# Side-chain swaps in a minibinder against a phosphotransferase EIIB protein

The starting design is a helical minibinder of 70 residues that rests its first and third helices on a largely helical patch of its target, a phosphotransferase system EIIB component type 2/3 domain-containing protein from Bacillota.

Target sequence: MNRKPLVLVVCGAGTLTSVIASQGVEQGLKKRGITDVEIKVGRLDDIGRYADRITVLVASMNIRQKYDFPVINAISFLTGDEDGQERVVDKVADILKNK

Starting binder: SFIRDFVDEIAGLFHEIFGDRHGVSARKFDDLIDALRDAVRRARSERDLIRRFLRFMRRNRRTFRRFLNQ

On the binder's first helix, F6, E9 and I10 meet the target around L16, T17 and I20, while L13, F14 and I17 cover target I75, L78 and T79. The third helix spans both areas through E46, I50, F53, M57 and L68.

All structures and binding effects here are computed, not measured. Each candidate is compared with the reference, the best design up to that point. Residues belong to the binder unless marked as the target's.

## 1. F53→L

Problem: What happens when F53→L replaces a ring on the third helix with a smaller hydrophobic group?

Solution: Predicted affinity is lower. F53 lies against target I20 and L78, and leucine may be too short to bridge them. The candidate cannot be placed reliably on the target, so its contacts are unknown.

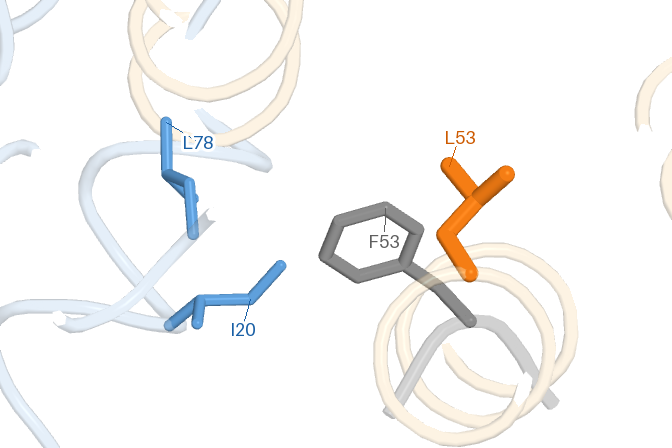
F53→L, overlaid on the earlier design's pose, with the old side chain gray, the new one orange and target I20 and L78 blue. The close-ups each come from a single predicted structure, whose polar contacts are dashed; the text follows the consensus of the predictions, so the two can differ.

## 2. F14→W

Problem: How does the first helix respond to F14→W?

Solution: The swap brings a large predicted gain and gives a new reference. Phenylalanine rests on target L78 and T79, whereas tryptophan, with its ring NH, donates a hydrogen bond to the backbone of target L78. I10 now reaches that leucine too, and I17 and F18 meet target T79 as L68 leaves it. The bond and the repacking probably both contribute.

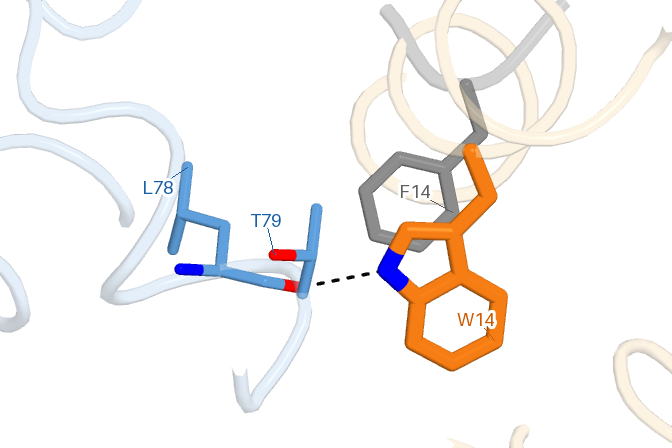
F14→W beside target L78 and T79.

## 3. R61→G

Problem: What follows from R61→G on the third helix?

Solution: Predicted affinity is far lower. In the reference, R61 forms a salt bridge with target E82. Glycine makes no lasting contact, and I17 also loses target T79. Removing the charge pair is a likely cause, and glycine may loosen the helix as well.

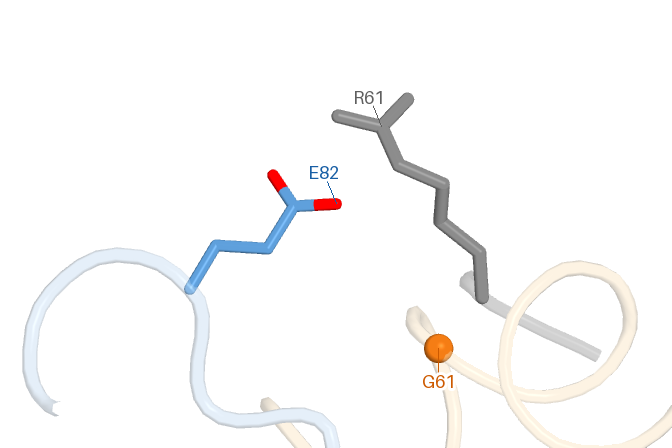
R61→G near target E82.

## 4. I50→W

Problem: How does the indole ring introduced by I50→W fare on the third helix?

Solution: It is predicted to be strongly deleterious. I50 fits against target V19 and I20, where tryptophan may be too bulky. With no dependable pose for the candidate, that remains a guess.

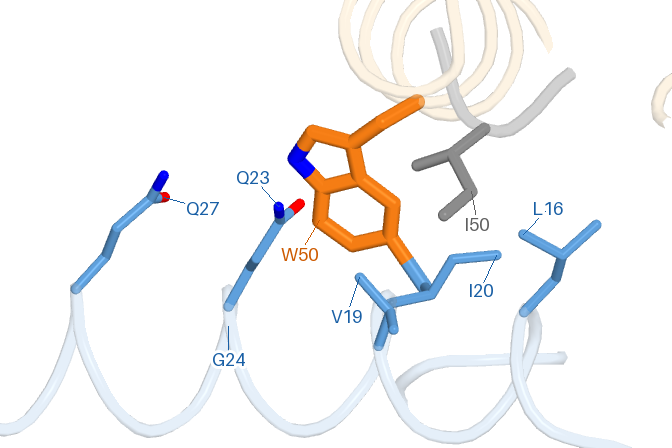
I50→W with target L16, V19, I20, Q23, G24 and Q27.

## 5. L13→I

Problem: Does moving a side-chain branch on the first helix, through L13→I, matter?

Solution: Predicted affinity is higher, and this candidate becomes the reference, keeping W14. Leucine only grazes target S60, I75 and L78, while isoleucine settles against I75 and L78. This closer hydrophobic fit seems to outweigh the loss of F53's contact with target L78.

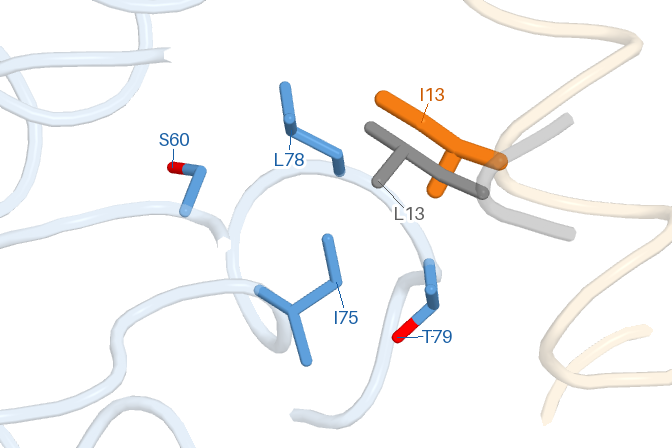
L13→I among target S60, I75, L78 and T79.

## 6. I50→K

Problem: What does the positive charge of I50→K do?

Solution: The result is a predicted loss. Lysine keeps target I20, gives up V19, reaches L16 and hydrogen-bonds to Q23. Nearby, L49 replaces E46 against target L16. The polar bond apparently does not repay putting a charge on a hydrophobic surface that isoleucine fits.

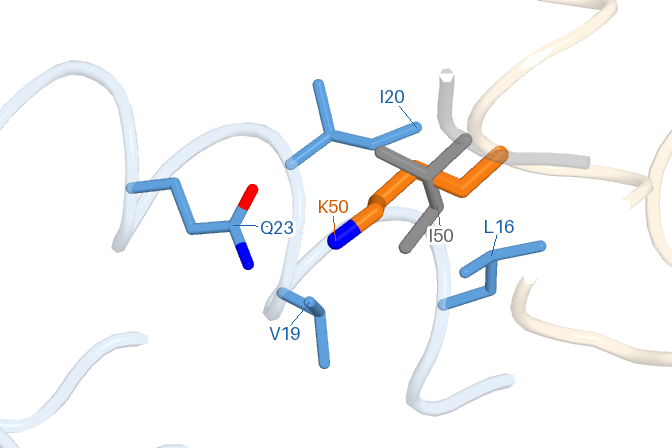
I50→K beside target L16, V19, I20 and Q23.

## 7. I17→V

Problem: What comes of trimming one carbon from the first helix with I17→V?

Solution: The swap is predicted to be neutral, so the reference stands. Valine touches target I75 and T79 just as isoleucine does, suggesting that the extra carbon adds little.

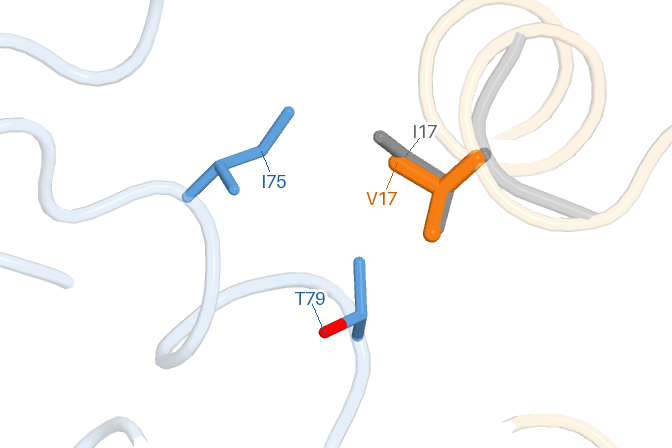
I17→V next to target I75 and T79.

## 8. I50→L

Problem: How does I50→L, an exchange of isomers, turn out?

Solution: There is a large predicted loss. Leucine retains target V19 and I20 and adds L16, while E9 slips off target A13. These changes hardly explain so large an effect, though isoleucine's branching close to the backbone may matter.

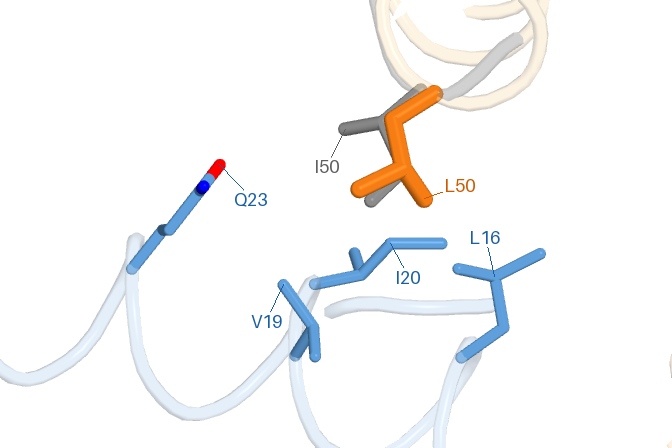
I50→L with target L16, V19, I20 and Q23.

## 9. E46→F

Problem: What is the effect of E46→F, which exchanges an acid for a ring early in the third helix?

Solution: Predicted affinity falls sharply. Both side chains lean on target L16, so the contacts offer no explanation. Facing a hydrophobic residue does not guarantee that a position favors one.

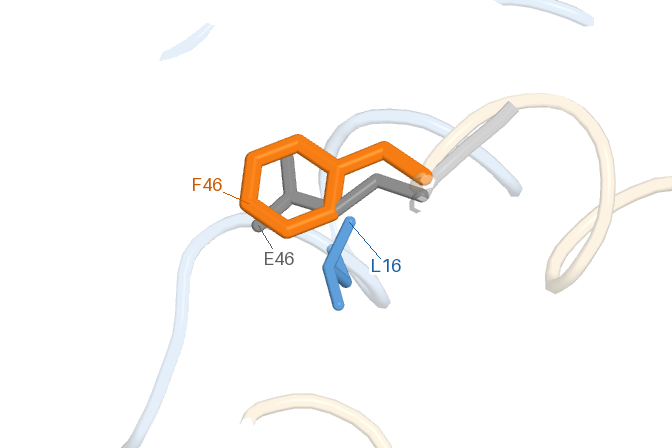
E46→F beside target L16.

## 10. F18→T

Problem: How does F18→T, late in the first helix, affect the design?

Solution: It is predicted to be highly deleterious. F18 covers target T79, but threonine holds no steady contact. W14 also loses its packing against target T79 and E9 leaves target A13, although F53 regains target L78. The ring may both cover the target and brace W14.

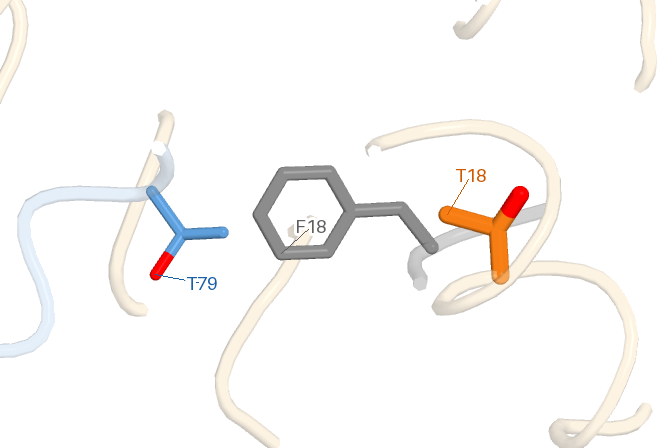
F18→T near target T79.

## 11. I50→Y

Problem: What does I50→Y, with its hydroxyl-bearing ring, bring?

Solution: Predicted affinity is much lower. Tyrosine lies on target I20 and Q23 but abandons V19, and W14 loses its packing on target T79. Together with tryptophan, lysine and leucine, this suggests that the site depends on isoleucine's particular shape.

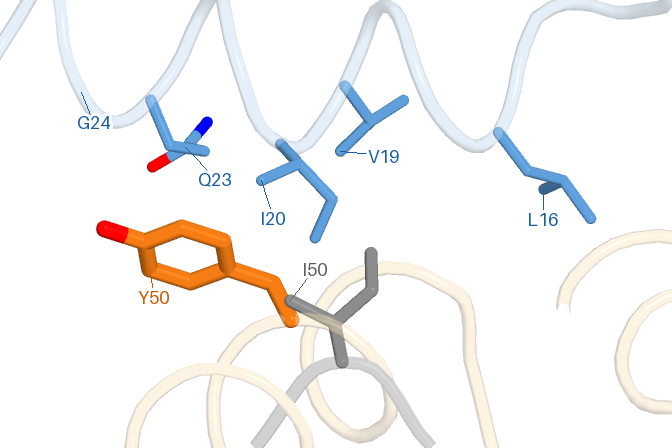
I50→Y among target L16, V19, I20, Q23 and G24.

## 12. F29→I

Problem: Does F29→I, on the second helix, make a difference?

Solution: The swap is predicted to be beneficial, and I29 joins I13 and W14 in the new reference. Neither side chain is in steady contact with the target, so the interface does not explain the result. An effect on the binder's own packing is possible.

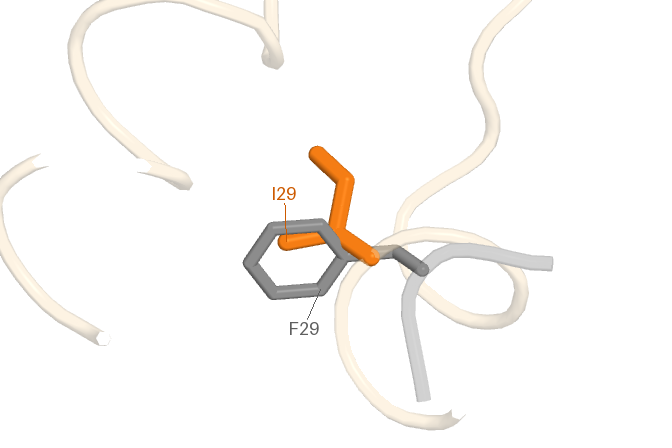
F29→I, with no target residue close enough to draw.

## 13. F6→V

Problem: What results from F6→V near the start of the first helix?

Solution: This candidate shows a predicted loss. Phenylalanine spreads across target L16, T17 and I20, while valine reaches only L16. I50 picks up target L16, apparently too little to replace the ring's coverage.

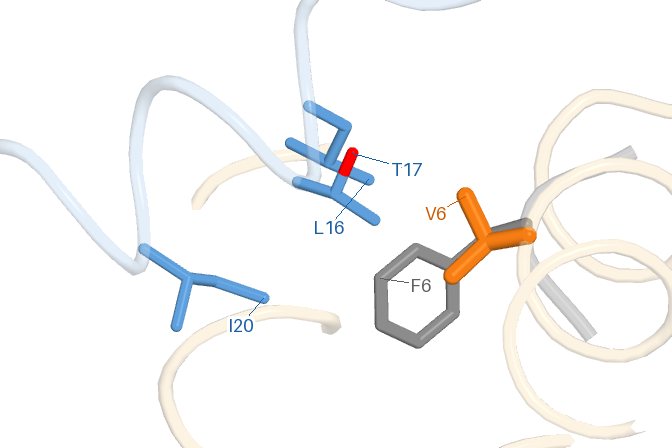
F6→V beside target L16, T17 and I20.

## 14. E9→L

Problem: What happens when E9→L makes a charged first-helix position hydrophobic?

Solution: Predicted affinity is about the same, and E9 stays. Glutamate hydrogen-bonds to target T17 and the backbone of target G14, whereas leucine simply rests on target A13 and T17. F64 gains target T79 and G80, while F6 loses target T17 and I13 loses target L78. The new packing may offset what is given up.

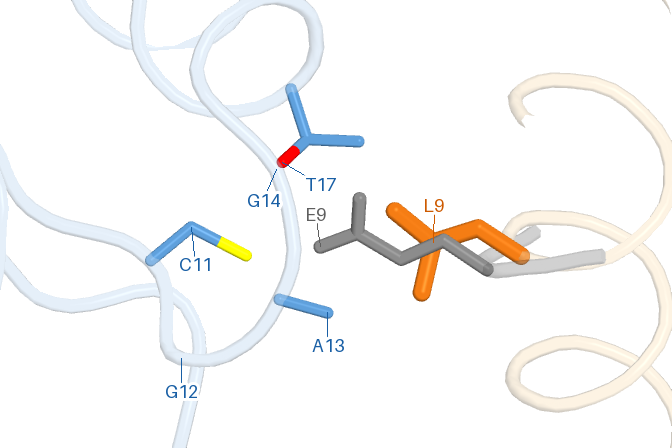
E9→L with target C11, G12, A13, G14 and T17.

## 15. I17→V

Problem: How does I17→V behave now that the reference carries I29?

Solution: Again it is predicted to be neutral and is not kept. Valine preserves the contacts with target I75 and T79, and added packing between R61 and target E82 brings no evident advantage.

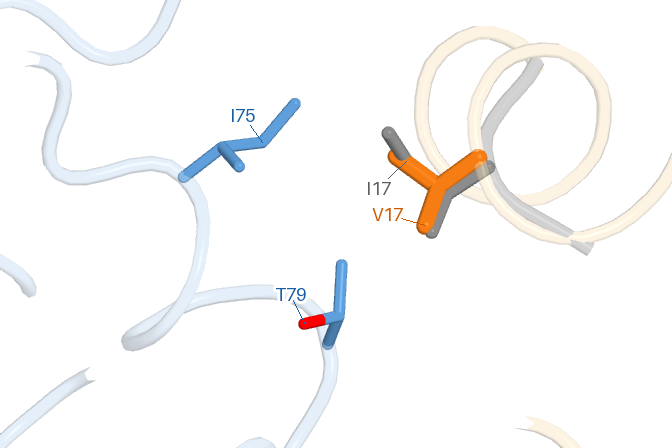
I17→V beside target I75 and T79.

## 16. F2→L

Problem: What does F2→L do at the binder's N-terminal end?

Solution: Predicted affinity is essentially unchanged, and F2 remains. Leucine sits against target L16, which phenylalanine only brushes. F6 and E46 already touch that residue, so further cover may add little.

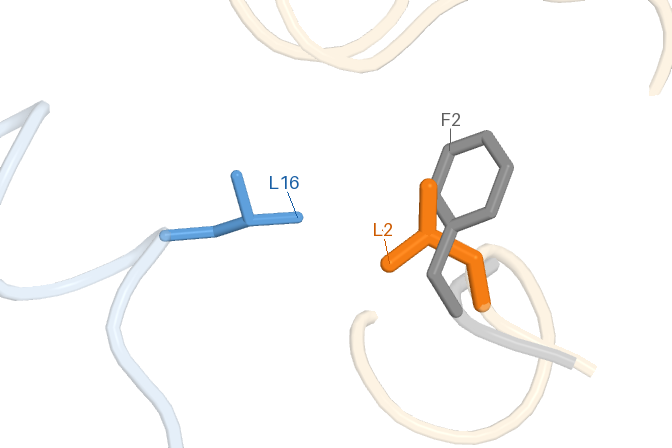
F2→L near target L16.

## 17. E16→R

Problem: How does the charge reversal E16→R on the first helix play out?

Solution: There is no clear predicted gain or loss, so the reference holds. Glutamate has no stable target contact, and arginine merely skims target S60 and I75, neither of which offers an opposite charge.

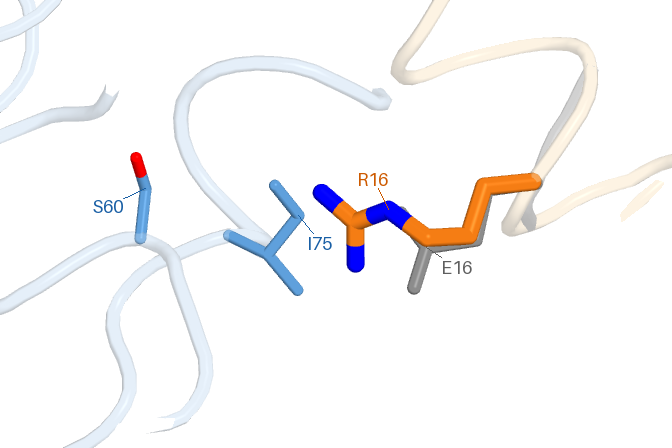
E16→R with target S60 and I75.

## 18. L49→M

Problem: What comes of L49→M, which puts a more flexible side chain on the third helix?

Solution: Predicted affinity stays level, and L49 is retained. Methionine turns a glancing touch on target L16 into fuller contact. As at position 2, extra packing there seems to count for little.

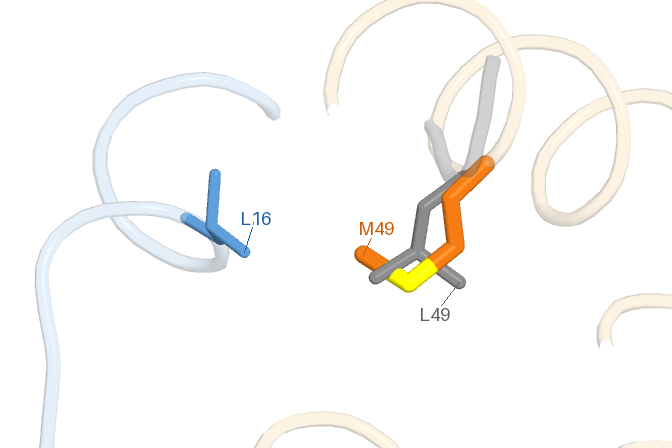
L49→M next to target L16.

## 19. L54→F

Problem: How does the third helix take to L54→F?

Solution: The swap is predicted to be neutral and is not carried forward. The ring rests on target I20 and Q23, which leucine scarcely reaches. The contacts do not show why this brings no predicted gain.

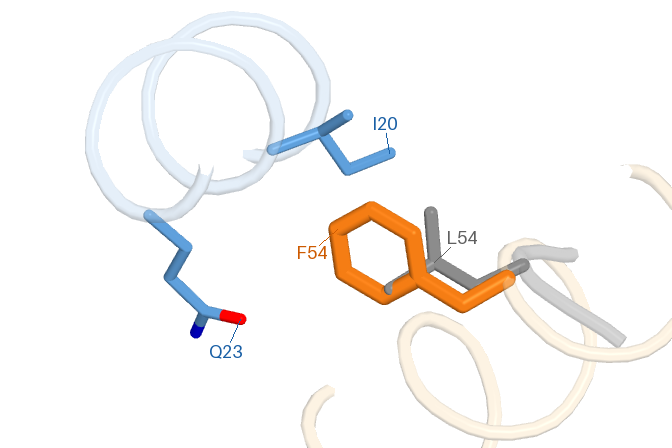
L54→F beside target I20 and Q23.

## The final design

The best design is candidate 12, carrying L13→I/F14→W/F29→I. Its predicted affinity is far higher than that of the start, and its interface is modelled with confidence.

Final binder: SFIRDFVDEIAGIWHEIFGDRHGVSARKIDDLIDALRDAVRRARSERDLIRRFLRFMRRNRRTFRRFLNQ

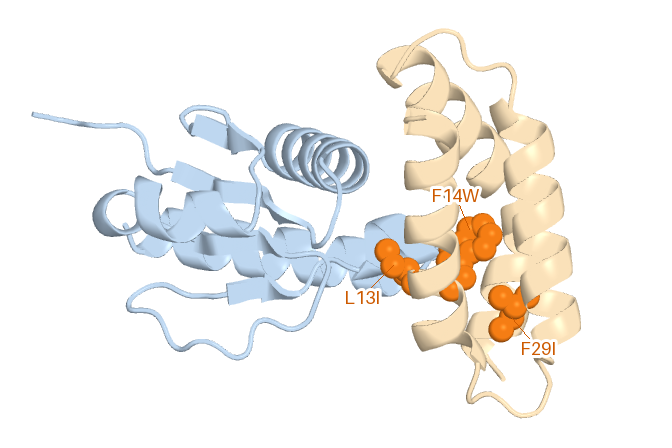
The final complex, with the target pale blue, the binder pale orange and the side chains from L13→I/F14→W/F29→I as orange spheres.

## What this target wants from a binder

Around target I75, L78 and T79, the predictions favor close hydrophobic packing with a polar anchor: tryptophan at 14 to bond with the target backbone, isoleucine at 13, phenylalanine at 18, and either isoleucine or valine at 17. Beside this patch, they favor arginine at 61 to pair with target E82.

Around target L16, V19 and I20, they favor a broad ring at 6, isoleucine at 50, and phenylalanine at 53 to link the two patches. Position 9 accepts either hydrogen-bonding glutamate or hydrophobic leucine. Away from the interface, isoleucine is preferred to phenylalanine at 29.

The predictions argue against shrinking F6, F18 or F53, removing the R61 side chain, placing phenylalanine at 46, or replacing I50, even with leucine. The added contacts tried at 2, 16, 49 and 54 leave predicted affinity about where it is.